# Fitting a minibinder to MCN7

How can a small helical protein hold a surface where oily side chains sit among charged ones and loop backbone? It has to cover the oily parts without stranding the polar groups beside them. That is the problem posed by this site on MCN7, a protein from Zingiberales. All structures and outcomes here are computed predictions, judged at the interface rather than measured.

Target sequence: MTRMLDPLTVGRVIGDVFDSFNPSVKLEVVYGPNKRVYNGHEFMPSAVCAKPRVEIGGDDMRSFYTLILTDPDAPSPSDPHLREHLHWIVTDIPGTTNVSFGREIVGYEAPKPFIGIHRYVFVLFKQKGRQTVYAPASRDHFSTRDFSEENGLGLPVAAVYFNAQRETAARRR

Starting binder, 71 residues: RKLSRAEREAIISAFKAMGYGREQAEKLVDILESADPRDAARVLRMLDWIIEESDDPELVRRLRQLKASLQ

Predicted structure:
């Protein structure tokens, strides 16, 4: 069997945020008109200041999904003592729809990295059914693993991440 | 395609009968009124599913009438 480099493993998202999983559901994240998120690609904070369109797959509209956006590198990747900083939670998203069909439990907070390059991780979980989820008391010290366990979500069914760092007027890459 | 208050409440009641909370049902009605035809079509397919699976004949009748008026 030929081994392939998994960008979520290479980026240490597997490990730092959640355990290894078998991707089984389409997850497409697009900022603005055409900025599709691909693993490990860098976006300027100005390009991600508004919530993206998030399309999800699945087999039918009777299945429900939870989407989380989280930053394991807060306040900086060299000293991530707020790990994780929670940016967004949407629950009860029907399969074959998008995030606007769900229930926004924690509102979208724009990435504003100050020190270093931060990973911003979208993760999708399949719910066992419709469920009531309460917002965490704080965005800081959030644990994706603990949240999944507490809500019976199991392993992820999809994930994608991008990188961002502090935006400067002179940055041109 | 602005929906009347009565039309909105009928759709909200349909989604609530299928187990959606009122807040989510209201968002689905807002999506149906939006300019995004792909998302509106998704809500219409959700209504089709309700019509096919409901055993409430008054609800089914109202939804069929509403869908006809949206065409």
């Amino acid at each position: 069997m030929t081994r392939m480099l998994d960008p979520l493993t290479v980026g240490r998202v597997i490990g730092d945020v959640f355990d290894s999983f078998n991707p089984s559901v389409k997850l497409e994240v697009v900022y603005g008109p055409n900025k599709r998120v691909y693993n490990g690609h860098e976006f300027m904070p100005s390009a991600v200041c508004a919530k993206p369109r998030v399309e999800i797959g699945g087999d039918d509209m009777r299945s429900f999904y939870t989407l989380i956006l989280t930053d394991p590198d807060a306040p900086s990747p060299s000293d991530p003592h707020l790990r994780e900083h929670l940016h967004w939670i949407v629950t009860d998203i029907p399969g074959t729809t998008n995030v606007s069909f769900g229930r926004e439990i924690v509102g979208y907070e724009a990435p504003k990295p100050f020190i270093g390059i931060h990973r911003y991780v979208f993760v999708l979980f399949k719910q066992k059914g419709r469920q009531t989820v309460y917002a965490p008391a704080s965005r800081d010290h959030f644990s994706t693993r603990d949240f999944s366990e507490e809500n019976g979500l199991g392993l992820p069914v999809a994930a994608v991440y991008f990188n961002a760092q502090r935006e400067t007027a002179a940055r041109r890459r | 395609r602005k929906l009347s208050r009565a039309e909105r409440e009928a759709i909200i009641s349909a989604f609530k009968a299928m187990g959606y909370g009122r807040e989510q049902a209201e968002k689905l009605v807002d999506i149906l009124e939006s300019a995004d035809p792909r998302d509106a079509a998704r809500v219409l397919r959700m209504l089709d599913w309700i019509i096919e699976e409901s055993d409430d004949p008054e609800l089914v009748r109202r939804l069929r009438q509403l869908k006809a008026s949206l065409q």

Every swap is in the binder, and each design is built on the running best and compared with it.

## 1. M46Y

Does M46Y weaken or strengthen the binder's grip? It greatly weakens the predicted grip. In helix 3, M46 lies against target M61 and F101. Tyrosine keeps M61 and reaches P94 but leaves F101, and hydrogen bonds elsewhere disappear. A rigid ring probably fits less well than flexible methionine.

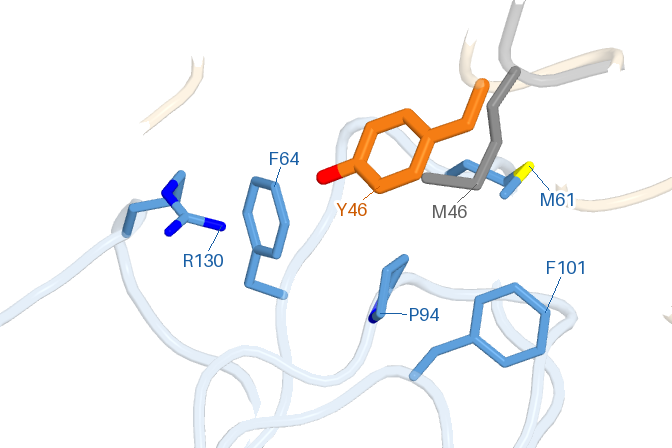
M46Y near target M61, F64, P94, F101 and R130, with the old side chain gray, the new one orange and target residues blue. Dashes in these pictures mark polar contacts in a single prediction; only those that persist from model to model count as bonds in the text.

## 2. I31L+D39E+R45K

True or false: I31L+D39E+R45K makes a weaker binder. True, much weaker in the prediction. Originally I31 and D39 touch target F101, D39 also bonds to target R53 and N98, and R45 rests on target M61. The variant has no reliable placement, so these conservative swaps cannot be explained individually.

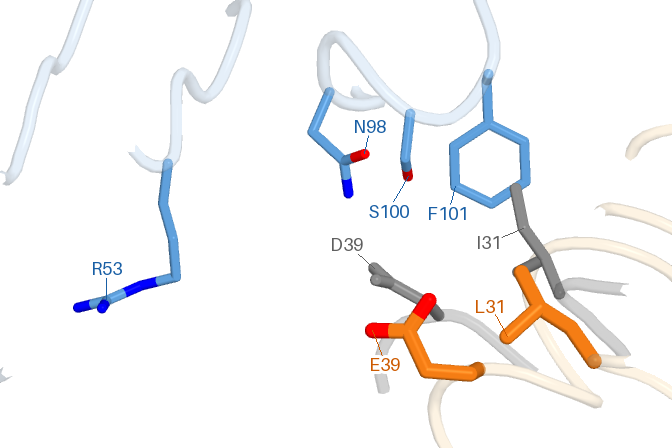
D39E and I31L with target R53, N98, S100 and F101.

## 3. I31R+D39E+V43I

Is I31R+D39E+V43I harmful or helpful? Very harmful, the model suggests. All three original residues touch target F101. Adding charge and bulk around that ring may crowd it, but the variant's position is too uncertain to tell.

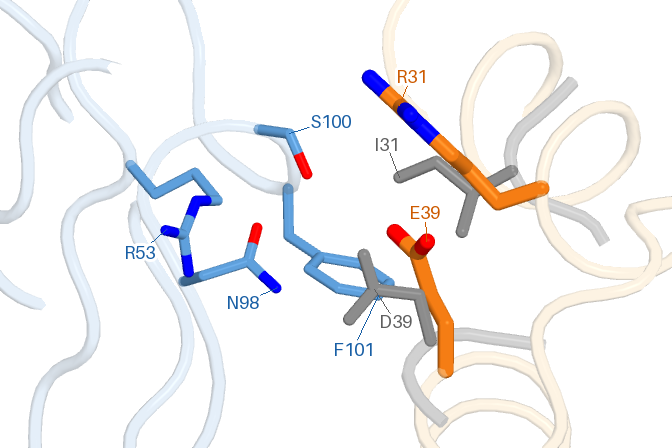
D39E and I31R with target R53, N98, S100 and F101.

## 4. Q24N

Would a colleague be right that Q24N binds more poorly than the running best? Yes, predicted binding is far poorer. From helix 2, Q24 hydrogen-bonds to the backbone of target D92 and F101. Asparagine still touches target R103 but loses those bonds, presumably because it is one carbon too short.

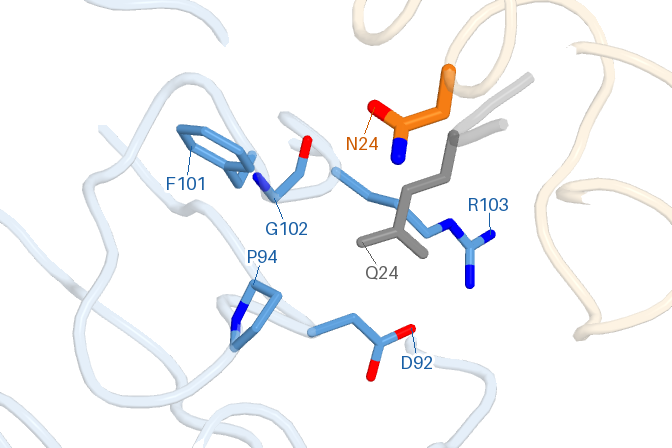
Q24N with target D92, P94, F101, G102 and R103.

## 5. L28K

Which way does binding move with L28K? Sharply downward, as modelled. L28, in helix 2, sits against target F101. Lysine keeps that contact and bonds to F101's backbone, while binder Q24 loses its bonds to the target backbone. The newcomer may be competing with Q24.

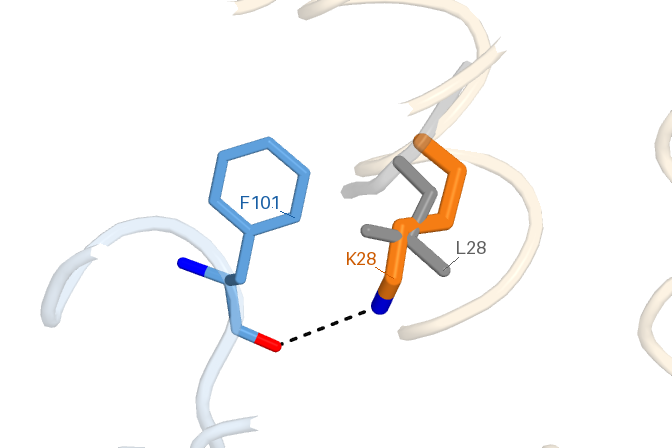
L28K with target F101.

## 6. I31A+D39N+W49Y

Does I31A+D39N+W49Y loosen or tighten the hold? The computed hold is much looser. A31 still meets target F101, and Y49 adds target M61 to its R62 contact. Uncharged N39 loses the salt bridge to target R53 and only grazes N98 and F101. No swap can be singled out.

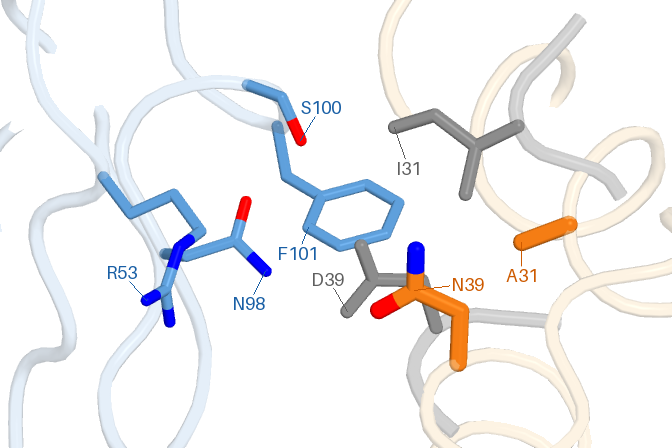
D39N and I31A with target R53, N98, S100 and F101.

## 7. W49I

True or false: W49I weakens the binder. False, it is predicted to bind more strongly. Tryptophan in helix 3 leans on target R62, while isoleucine touches both R62 and M61. The compact, oily side chain seems to suit this loop, even though binder R38 loses its salt bridge to target E55. W49I joins the running best.

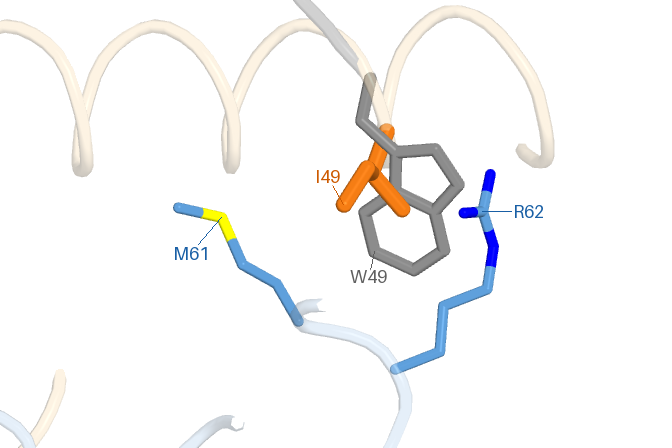
W49I with target M61 and R62.

## 8. E53D

Does E53D help or harm? It helps, by prediction. Both acids form a salt bridge from helix 3 to target R62, so the contacts do not explain the gain. Perhaps the shorter aspartate gives up less freedom on pairing. E53D is carried forward.

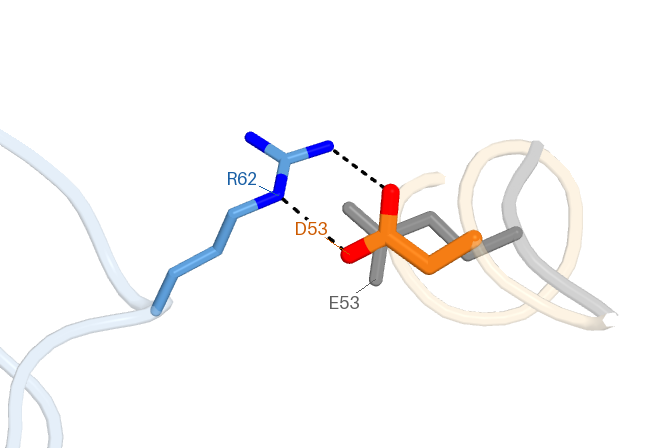
E53D with target R62.

## 9. D39W

Is a colleague right to suspect poorer binding from D39W? Yes, the expected loss is large. Tryptophan lies against target T97 and F101 but gives up aspartate's bonds to target R53 and N98, and the binder shifts on the target. This helix 3 position probably lacks room for so large a ring.

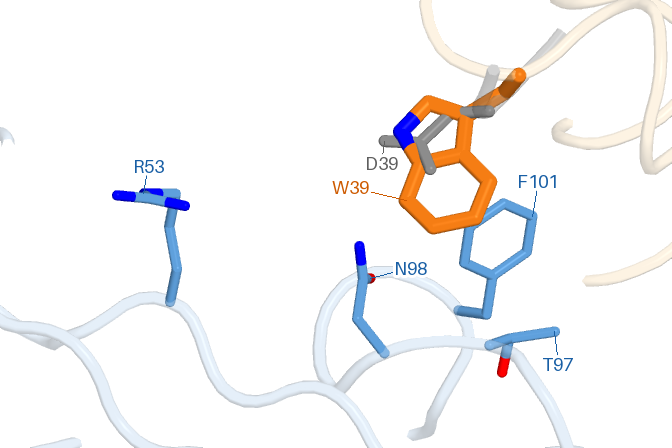
D39W with target R53, T97, N98 and F101.

## 10. K16I+A35S+M46F

Where does K16I+A35S+M46F send binding? Far downward, in the model. Positions 16 and 35 make no lasting target contact before or after. F46 touches target M61, F64 and P94 but leaves F101. The resemblance to M46Y makes the ring a suspect, though it is not tested alone.

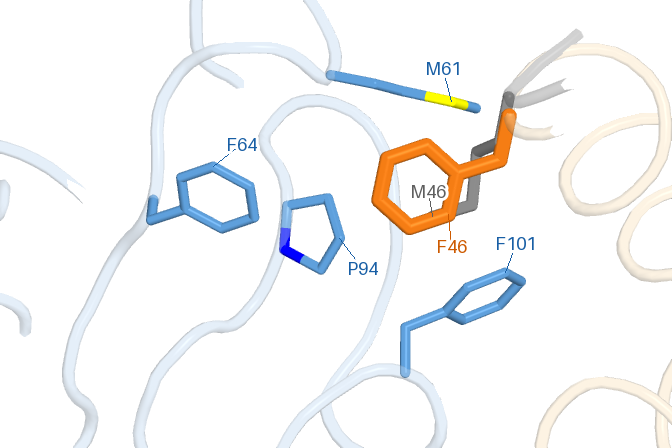
M46F with target M61, F64, P94 and F101.

## 11. A6G

Does A6G weaken or strengthen the grip? Neither, the predicted grip is essentially unchanged. Neither residue has a stable target contact from this spot in helix 1. The running best keeps alanine.

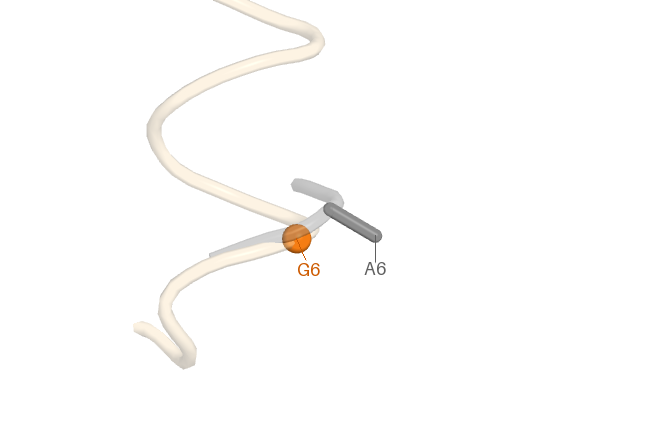
A6G, with no target residue close enough to draw.

## 12. V43Y

True or false: V43Y makes a weaker binder. True, and by a wide predicted margin. V43, in helix 3, nestles against target F101. Tyrosine is plausibly too big for that space, although the model finds no dependable pose to confirm it.

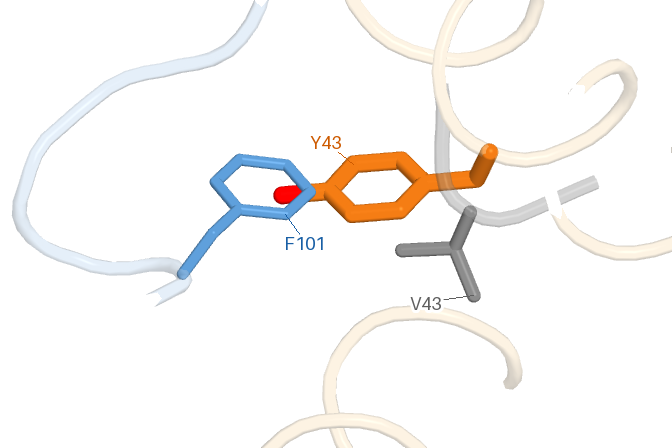
V43Y laid onto the earlier design's pose, with target F101.

## 13. Q65R

Is Q65R harmful or helpful? Neither, according to the prediction. In helix 4, neither side chain steadily engages the target. Some polar contacts elsewhere rearrange with little net effect, and glutamine stays.

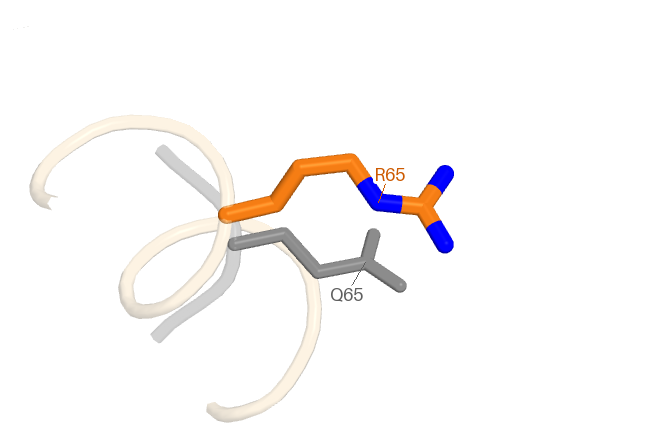
Q65R, with no target residue close enough to draw.

## 14. I31L

Suppose a colleague says I31L binds more poorly. Does the model agree? Yes, it predicts far poorer binding. Both isomers touch target S100 and F101 from helix 2, yet with leucine, binder M18 and Y20 lose contact with target R130 and move onto M61. The different branching may change how the whole binder sits.

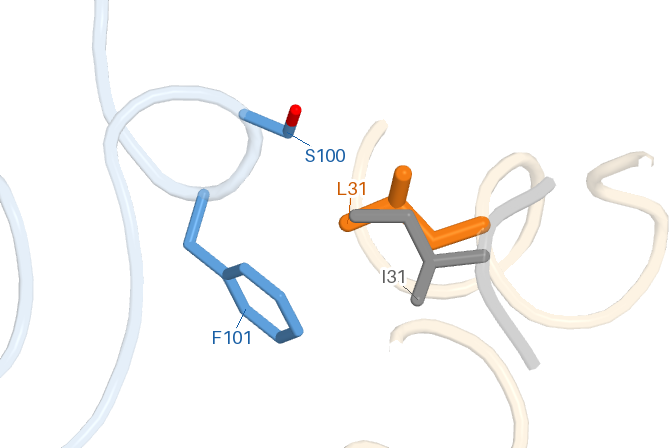
I31L with target S100 and F101.

## 15. Y20Q+R45W+M46L

In which direction does Y20Q+R45W+M46L move binding? Steeply downward, as computed. W45 keeps target M61, and L46 keeps target F101 while adding M61 and P94. In the binder's loop, however, Q20 loses tyrosine's contacts with target F64 and R130. That loss may matter, but the three effects cannot be separated.

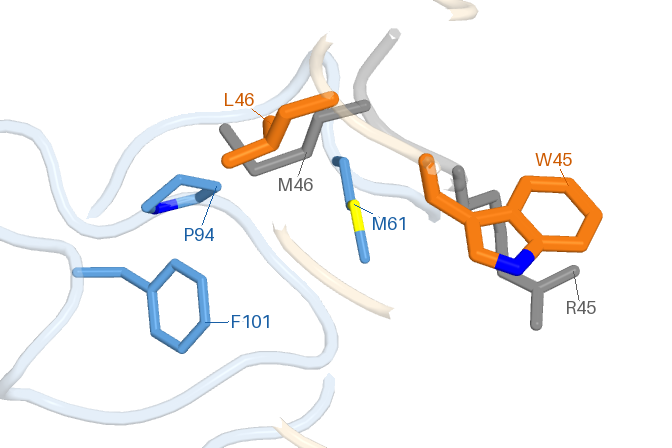
M46L and R45W with target M61, P94 and F101.

## 16. I31A+D36G+R45Q

Does I31A+D36G+R45Q strengthen or weaken the hold? The modelled hold is much weaker. A31 no longer reaches target S100 and F101, and G36, in a loop, forfeits a salt bridge to target R53. Q45 still touches target M61. Lost packing and lost charge could both contribute.

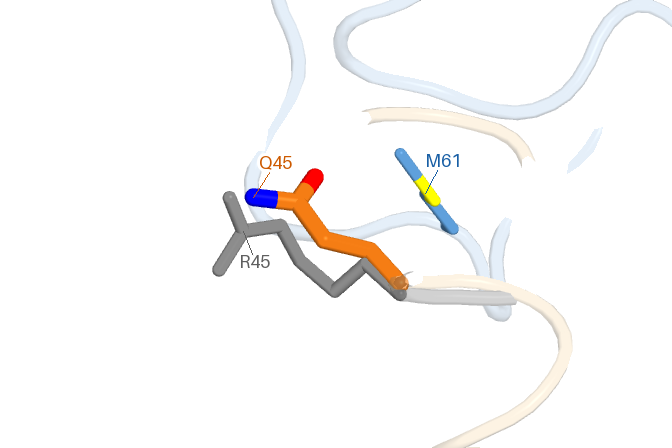
R45Q with target M61.

## 17. E7Q+G21A+L28I

True or false: E7Q+G21A+L28I weakens binding. False, predicted binding is stronger. Position 7 stays out of contact, and I28 only brushes target F101, which leucine touched more fully. A21 gives the binder's loop a new contact with target R103, and binder E23 gains a salt bridge to that arginine. Engaging R103 may explain the gain, but no swap is isolated. All three are kept.

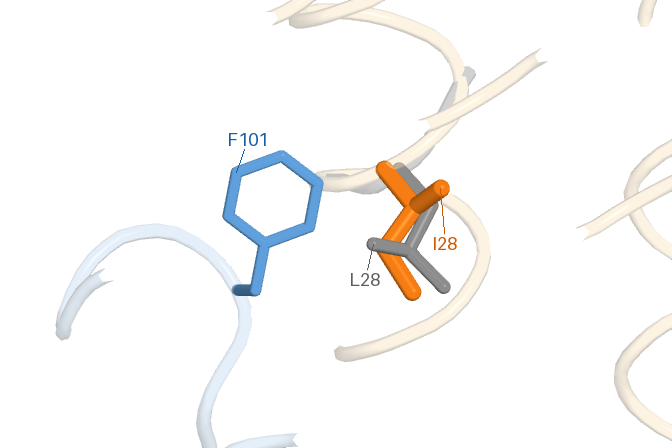
L28I with target F101.

## What the predictions favor

The best design overall is E7Q+G21A+L28I+W49I+E53D. It is predicted to bind far better than the start, with a confidently modelled interface.

Final binder: RKLSRAQREAIISAFKAMGYAREQAEKIVDILESADPRDAARVLRMLDIIIEDSDDPELVRRLRQLKASLQ

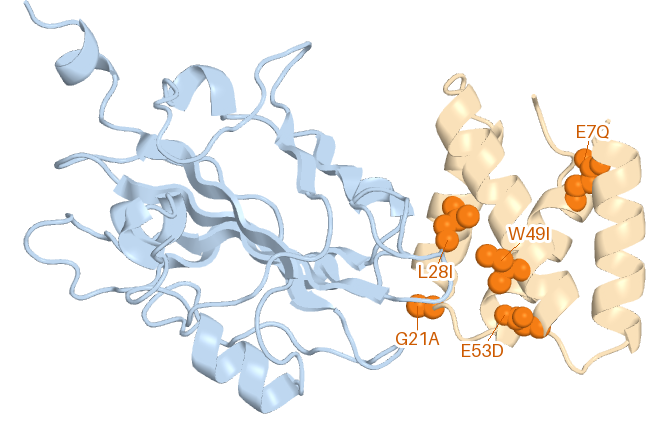
The whole final complex, with the target pale blue, the binder pale orange and side chains that differ from the start as orange spheres.

The predictions favor a close-fitting, nonpolar cradle for target F101, made of binder I31, V43 and M46. Around it, binder Q24 needs the length to reach the target backbone, D39 offers a small polar partner to target N98, and R42 pairs with target E55 while covering M61 and F101.

At target M61 and R62, they favor compact isoleucine at binder position 49 and a short acid at 53. The best design also keeps binder Y20 against target F64 and R130, bonds to R130 through the backbone of binder M18 and G19, and meets target R103 with binder A21 and E23.

The changes to avoid, by these predictions, are aromatic rings at binder positions 39, 43 and 46, lysine at 28, a shortened amide at 24, and even the modest step from isoleucine to leucine at 31.